User: How can an antibody grip a site where greasy side chains sit among acidic ones on strands, bordered by loops rich in proline and arginine? The target is an Actinomycetes protein containing a translation elongation factor EFG/EF2 domain.

Target sequence: MAAHRRLPVPVPGVRARVTLNIGGCGPYAHIVADFEPPGPGGGVLELISIVPKRRLPKAMLPALREGLLEGLGGVSAAVLVTDGSFDEVSSWDLGYRMAGREAGRAALIGAGLLPPEEAGTLRWTTWPGQPRPKRRPRPYG

Starting antibody Fv: VH: QVQLQESGPGLVKPSQTLSLTCSFSGFDLDIAGMSVGWIRQPSGKGLEWLAHIRYDDRKDYNPSLKSRLTISKDTSKNQVSLKITSVTAADTAVYFCARARRFSFILDSWGQGTLVTVSS VL: DIQMTQSTSSLSASVGDRVTITCRASQSIEDGLNWYQQKPGKAVKLLIYWASFLQSGVPSRFSGSGSGTDYTLTISSLQQEDFATYFCQQAFTWPVTFGQGTKLEIK

Backbone model:
């Protein structure tokens, strides 16, 4: 029940790119984030974005935070959003909440807190170390 | 490429204020996720964290020294300053500044340190 | 405050030896532990973070392990340049605290 209270290892490069079509209006949301173990005094979730406002408006961060909290399922973490995209017509808070939920689940899988098989339940999310059968790591050189 | 250098007075009289400056290059403190901290080491003793300041001006202080410490930054000069009021001989130490990135307090780049002696 | 204890203050070893340095926290720090190397006249150097991750540019003969309250730094084959003082540091909660150090002397 309280066995995993904090993210034990970093999970970098989590990409969540939600693409749905509800009534022709999305939602669309795209983020790339690095997940880290929480810092001292970091609380349940510390969220920082370095993405320019045009590509991730400040107004979308509360919905992203809600999604991340849902996906992390009570596991504390720190999250740096390094990239994203925003469409004025199709991007709205539901998309970022869905992106956050999937990205948080991905971080749990990548950190070994969920079985590798759970990667197959993610619809929109990839990261460099994600389990097979979807991909195999390839060394360069 | 990342470099930090401490400067200080060398000698301070008891009851006075100790002022230290960390000058750094190879990174900017106003970039999201950056922070600079101060750590001290009395001769032959362990390390003691004093304070740190983040890119967003959030500050954290060692609770045992909090009433005597003030940390500030000047991002246009790439400098961080620490003041310690009402010094005593117990404040004699080598003082280091160091950089941490993101959220974790992992001090990945340190200065060489500056000795401060508190003596009448 | 979380006390960090390095039970050995000084350790002697020969080049080529396998060396372990231990660090104990007064409560669980959940792998929020870093290792540093300090040499006289030089800046302190980060070796290991999050208990077991090797910092970029640090030789692979250094490794970290442990969990909960007990952590170790291992040098698999000691080199001349490795004589130094080694500190552990917890980054789990404020105030962050350091072990008192283990001085490694080469015979």
């Amino acid at each position: 029940m309280a066995a995993h209270r904090r993210l034990p290892v970093p999970v970098p490069g989590v990409r969540a790119r939600v693409t749905l079509n509800i009534g022709g209006c999305g939602p669309y949301a795209h983020i790339v984030a690095d997940f880290e173990p929480p810092g001292p005094g970091g609380g349940v979730l510390e969220l920082i974005s370095i993405v320019p406002k045009r590509r991730l408006p400040k107004a979308m961060l509360p919905a992203l935070r809600e999604g991340l909290l849902e996906g992390l399922g009570g596991v504390s973490a720190a999250v740096l959003v390094t990239d994203g995209s925003f469409d004025e017509v199709s991007s709205w808070d539901l998309g970022y909440r869905m992106a956050g939920r999937e990205a948080g689940r991905a971080a749990l899988i990548g950190a070994g807190l969920l079985p590798p098989e759970e990667a197959g339940t993610l619809r929109w999310t990839t990261w460099p170390g994600q389990p097979r059968p979807k991909r195999r790591p390839r060394p360069y050189g | 490429q990342v470099q930090l250098q401490e400067s200080g007075p060398g000698l301070v009289k008891p009851s006075q204020t100790l002022s230290l400056t960390c000058s750094f290059s190879g990174f900017d403190l106003d970039i999201a996720g950056m922070s600079v901290g101060w750590i001290r080491q009395p001769s032959g003793k362990g390390l003691e964290w004093l304070a740190h300041i983040r890119y967003d001006d959030r500050k954290d202080y060692n609770p045992s020294l909090k009433s005597r410490l003030t940390i500030s930054k000047d991002t246009s000069k790439n400098q961080v300053s620490l003041k310690i009021t009402s010094v005593t001989a117990a404040d004699t130490a080598v003082y280091f500044c160091a950089r941490a990135r993101r959220f974790s307090f992992i001090l990945d780049s340190w200065g060489q340190g500056t000795l401060v002696t508190v003596s009448s | 405050d979380i006390q960090m204890t390095q039970s050995t203050s000084s350790l002697s070893a020969s080049v080529g030896d396998r060396v372990t340095i231990t660090c104990r926290a007064s409560q669980s720090i959940e792998d929020g532990l870093n290792w540093y190397q300090q040499k006289p006249g030089k800046a302190v150097k980060l070796l290991i973070y999050w208990a077991s991750f090797l910092q970029s540019g640090v030789p692979s003969r250094f490794s970290g392990s442990g969990s909960g309250t007990d952590y170790t730094l291992t040098i698999s084959s000691l080199q001349q340049e490795d004589f130094a003082t080694y500190f552990c540091q917890q980054a789990f909660t404020w105030p962050v605290t350091f072990g008192q150090g283990t001085k490694l002397e080469i015979k």

Expert: It has to cover nonpolar surface without stranding charges. Every structure and outcome here is a computed prediction, with no experimental measurement behind it. Binder residues are marked heavy or light and numbered sequentially along each chain, not by an antibody scheme. Each round is compared with the reference, the best design so far.

User: What does Y to W at heavy position 55 do?

Expert: It ranks better and becomes the reference. Both rings in this CDR-H2 position lie against target I48, but the larger indole probably covers that nonpolar side chain more fully.

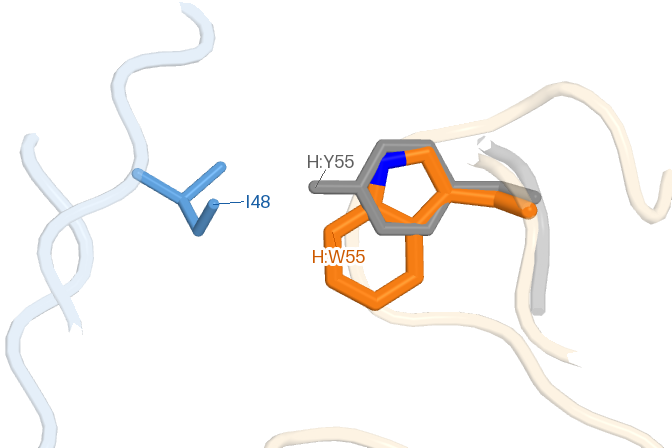
Heavy Y to W at position 55 beside target I48, with the old side chain gray, the new orange and the target blue. These views use one predicted model apiece and draw its polar contacts as dashes; the discussion ignores those that don't recur across predictions.

User: And A to D at heavy position 32?

Expert: It ranks about level, so the reference stays. In CDR-H1, alanine rests on target I50, while aspartate finds no lasting partner. That small contact seems to contribute little.

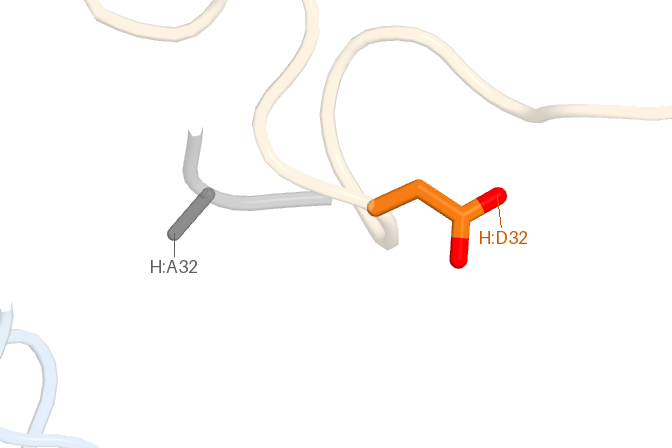
Heavy A to D at position 32, with the old binder overlaid on the new pose.

User: What about S to L at heavy position 104?

Expert: It underperforms badly in silico. This CDR-H3 serine grazes target E36, P37, G39 and P40. With leucine, the binder cannot be placed reliably, so crowding is only a plausible explanation.

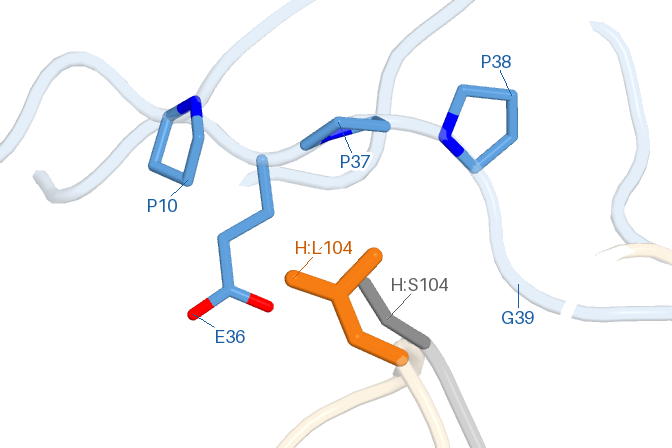
Heavy S to L at position 104, with target P10 and E36 through G39.

User: How does W to L at light position 94 fare?

Expert: The prediction hardly moves, and tryptophan stays. Leucine keeps this CDR-L3 position against target P40 but loses the hydrogen bond to its backbone, suggesting that bond is dispensable.

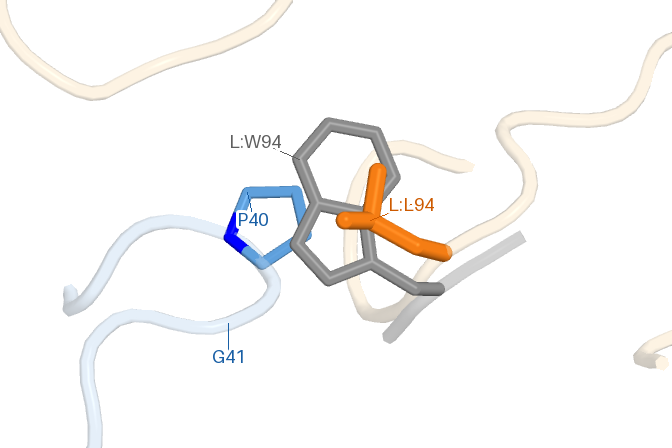
Light W to L at position 94, with target P40 and G41.

User: What follows from G to L at heavy position 33?

Expert: It comes out far ahead in the prediction and is carried forward. Glycine has no stable contact, whereas leucine reaches from CDR-H1 to target I50 and L80. Its branched hydrocarbon likely shields these nonpolar residues from water.

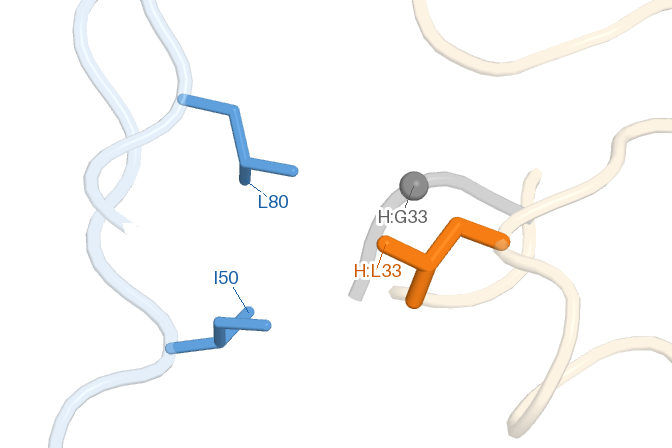
Heavy G to L at position 33, with target I50 and L80.

User: And R to Y at heavy position 54?

Expert: It ranks far worse. The CDR-H2 arginine forms a salt bridge with target E46, while neutral tyrosine holds on to nothing. Heavy S104 gains a hydrogen bond to the target P37 backbone, apparently too little to replace the charge pair.

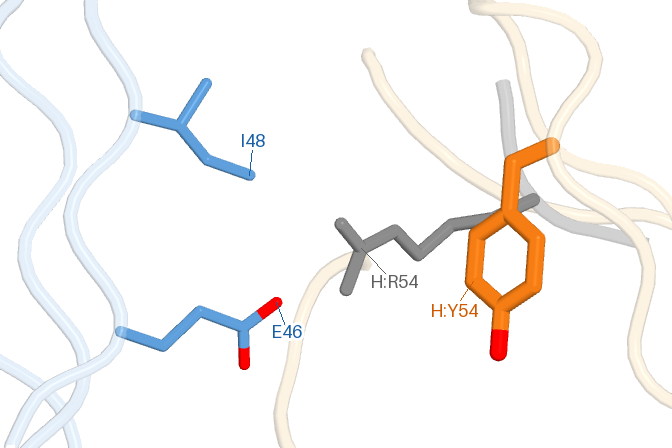
Heavy R to Y at position 54, with target E46 and I48.

User: What about G to A at light position 32 with A to D at light position 91?

Expert: The pair is expected to help, and both join the reference. Before and after, light position 32 only brushes target R6, and light position 91 target G39 and P40. Elsewhere, heavy W55 reaches target I50 and light E30 gains a backbone hydrogen bond to target R6, while heavy F103 leaves target V79. The benefit may be indirect, and neither substitution can be credited alone.

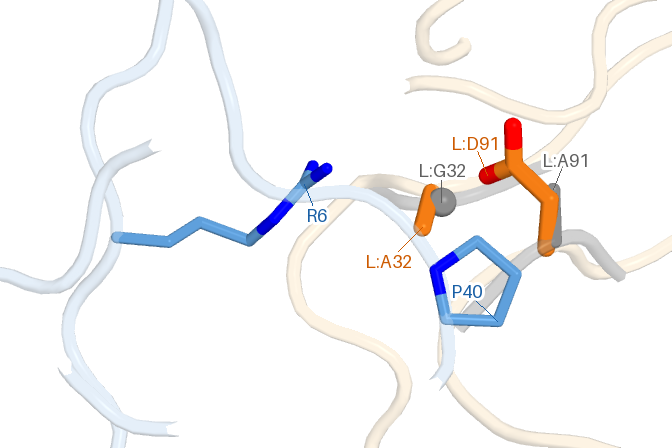
Light G to A at position 32 and A to D at position 91, with target R6 and P40.

User: And A to W at light position 32 with W to E at light position 50?

Expert: Together they fall far behind in the prediction. The new CDR-L1 tryptophan meets target R6 and P37, but CDR-L2 trades a ring against target P10 and P37 for a glutamate skimming target P8. Light E30 loses target R6 as light F92 gains it, and heavy F105 loses target P40. Uncovering the prolines may be costly, though this round cannot separate the substitutions.

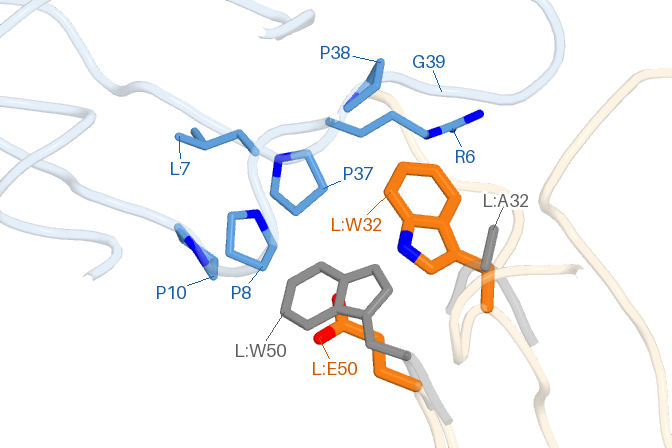
Light A to W at position 32 and W to E at position 50, with target residues including R6, P8, P10 and P37.

User: How about A to N at light position 32 with W to F at light position 94?

Expert: This combination ranks worse. Asparagine only grazes target R6 and P38. Phenylalanine lies on target P40 and G41 but cannot donate tryptophan's hydrogen bond. Light F92 gains target R6, light E30 loses its hydrogen bond there, and heavy F105 leaves target P40. Either substitution could be responsible.

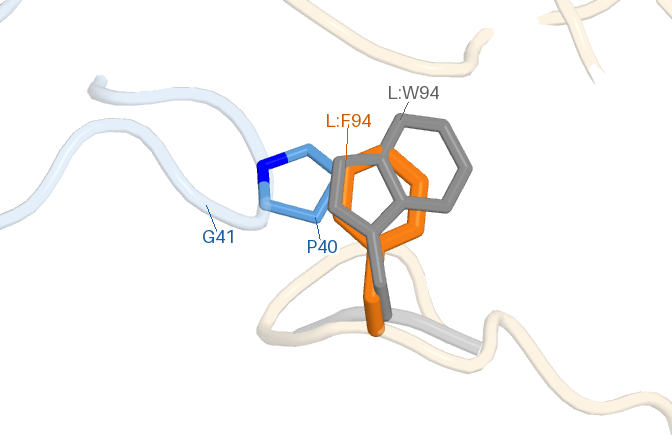
Light W to F at position 94, with target P40 and G41.

User: What does R to H at heavy position 102 do?

Expert: It is expected to hurt. This CDR-H3 arginine forms salt bridges with target D34 and E36 and leans on target L80. Histidine, shorter and mostly neutral, manages only a hydrogen bond to target E36. Heavy W55 and F105 also lose target I50 and P40, respectively.

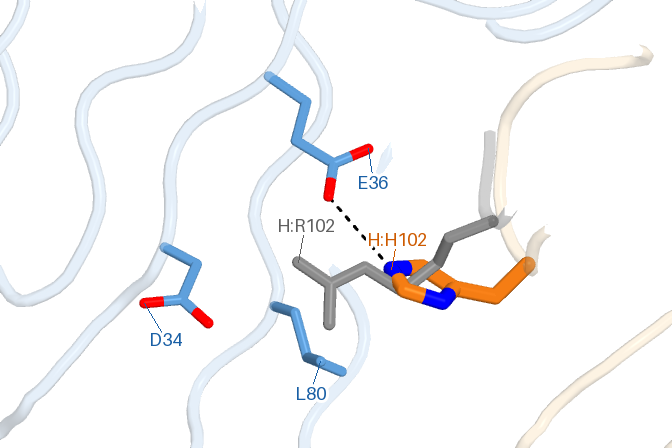
Heavy R to H at position 102, with target D34, E36 and L80.

User: And R to Y at heavy position 102?

Expert: It ranks far worse than the reference. Tyrosine retains target L80 but forfeits the salt bridges, and neighboring contacts shift. Taken with histidine, this suggests the acidic patch favors a long, positive side chain.

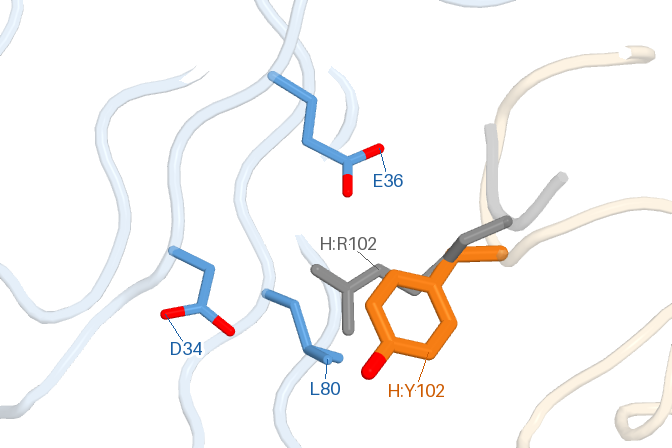
Heavy R to Y at position 102, with target D34, E36 and L80.

User: What happens with F to P at heavy position 103?

Expert: In silico, it underperforms by a wide margin. Phenylalanine spans target E36, E46, I48, A78 and L80, of which proline keeps only E36 and A78. Salt bridges from heavy R58 to target E46 and heavy R102 to target D34 also vanish. Proline probably both leaves a gap and distorts CDR-H3.

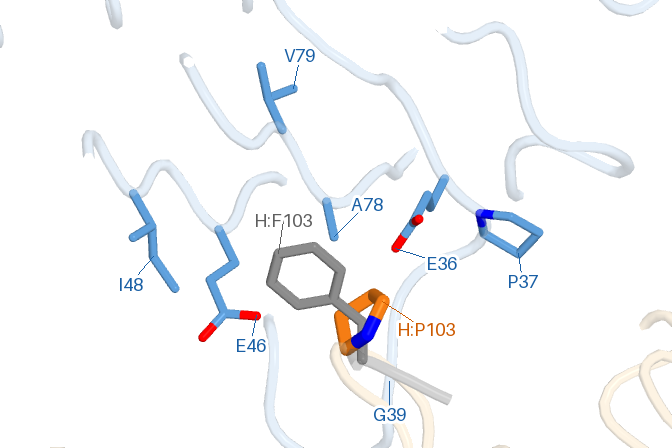
Heavy F to P at position 103, with target residues including E36, E46, I48 and A78.

User: And F to Y at light position 92?

Expert: It ranks about the same and is not kept. Either CDR-L3 ring merely skims target R6, G39 and P40, so the hydroxyl seems to add little. Heavy W55 slips off target I50.

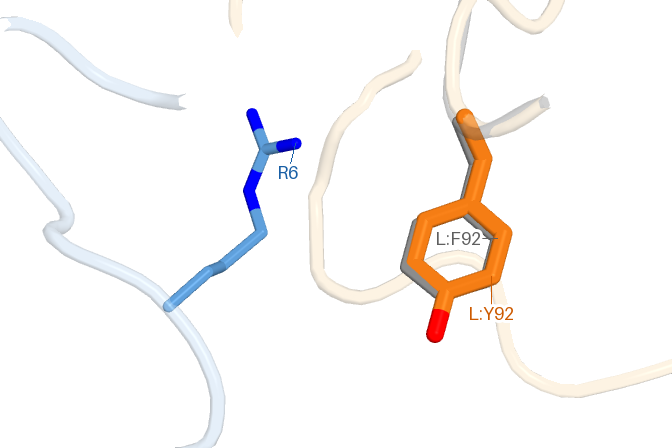
Light F to Y at position 92, with target R6.

User: What if F to Y at light position 92 comes with T to S at light position 93?

Expert: The result is a near tie, leaving the reference unchanged. Tyrosine now settles against target R6, while serine, like threonine, scarcely reaches target P40. Heavy W55 again loses target I50.

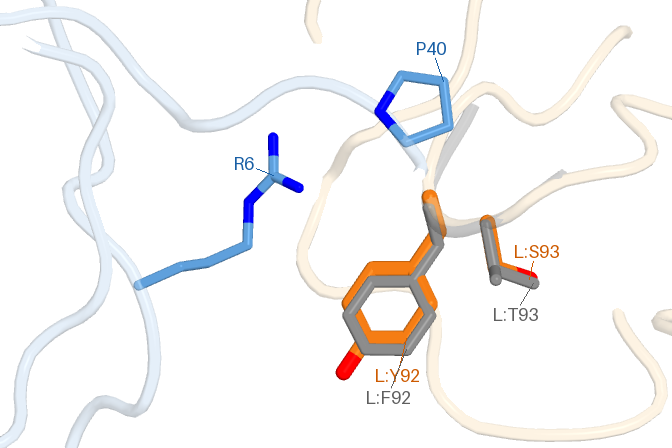
Light F to Y at position 92 and T to S at position 93, with target R6 and P40.

User: How does T to V at light position 93 compare?

Expert: It is expected to make little difference, so threonine stays. Swapping hydroxyl for methyl leaves the same glancing contact with target P40, consistent with a peripheral position.

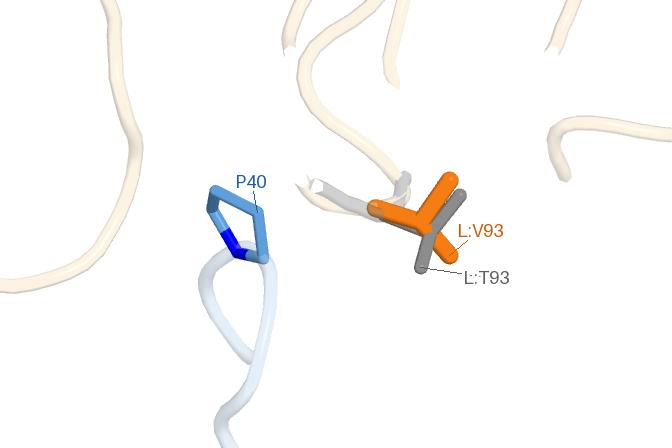
Light T to V at position 93, with target P40.

User: And F to I at heavy position 105?

Expert: It comes out about even and is not adopted. Both side chains rest on target P40, suggesting this CDR-H3 contact needs no aromatic ring.

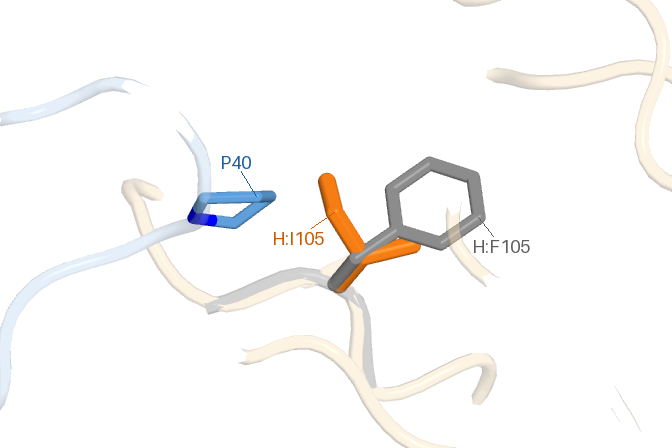
Heavy F to I at position 105, with target P40.

User: What about D to V at heavy position 56?

Expert: The ranking barely changes, and the reference stands. The CDR-H2 aspartate brushes target I48, while valine has no steady partner. Heavy F103 gains target V79, but heavy W55 loses target I50 and heavy R58 its salt bridge to target E46. These contacts do not explain the tie.

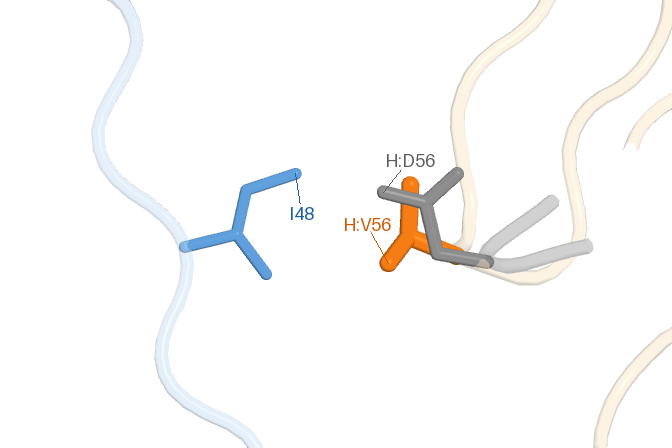
Heavy D to V at position 56, with target I48.

User: Which design ranks highest overall?

Expert: The one carrying heavy L33 and W55 with light A32 and D91. It ranks far better than the start, and its interface is confidently predicted.

Its sequence: VH: QVQLQESGPGLVKPSQTLSLTCSFSGFDLDIALMSVGWIRQPSGKGLEWLAHIRWDDRKDYNPSLKSRLTISKDTSKNQVSLKITSVTAADTAVYFCARARRFSFILDSWGQGTLVTVSS VL: DIQMTQSTSSLSASVGDRVTITCRASQSIEDALNWYQQKPGKAVKLLIYWASFLQSGVPSRFSGSGSGTDYTLTISSLQQEDFATYFCQQDFTWPVTFGQGTKLEIK

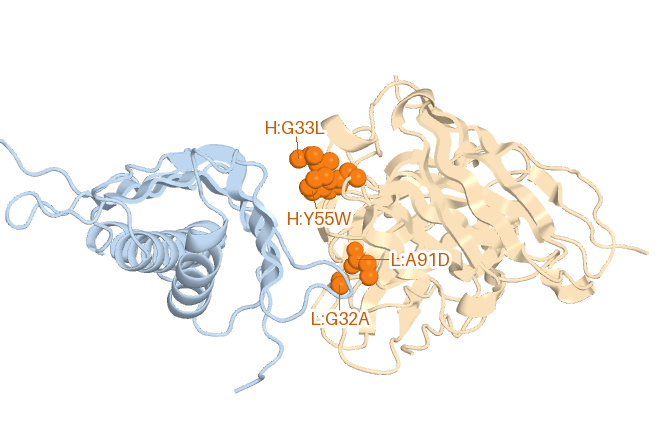
The whole complex, with the target pale blue, the binder pale orange and side chains that differ from the start as orange spheres.

User: What does this target want from a binder?

Expert: The predictions favor nonpolar bulk flanked by positive charge. Heavy F103 covers the target strands around I48, A78 and L80, and heavy W55 covers target I48 and I50. Leucine is strongly favored over glycine at heavy position 33, though its contacts are not among the main ones in the final model. Heavy R102 pairs with target D34 and E36, and heavy R54 and R58 with target E46.

On the target loops, light W50 covers P10 and P37, light E30 hydrogen bonds to R6, and light W94, light V96 and heavy F105 surround P40, where some aliphatic replacements are tolerated. The predictions favor light A32 and D91 as a pair. They disfavor removing the charge at heavy position 54 or 102, proline at heavy position 103, and leucine in place of the small heavy S104.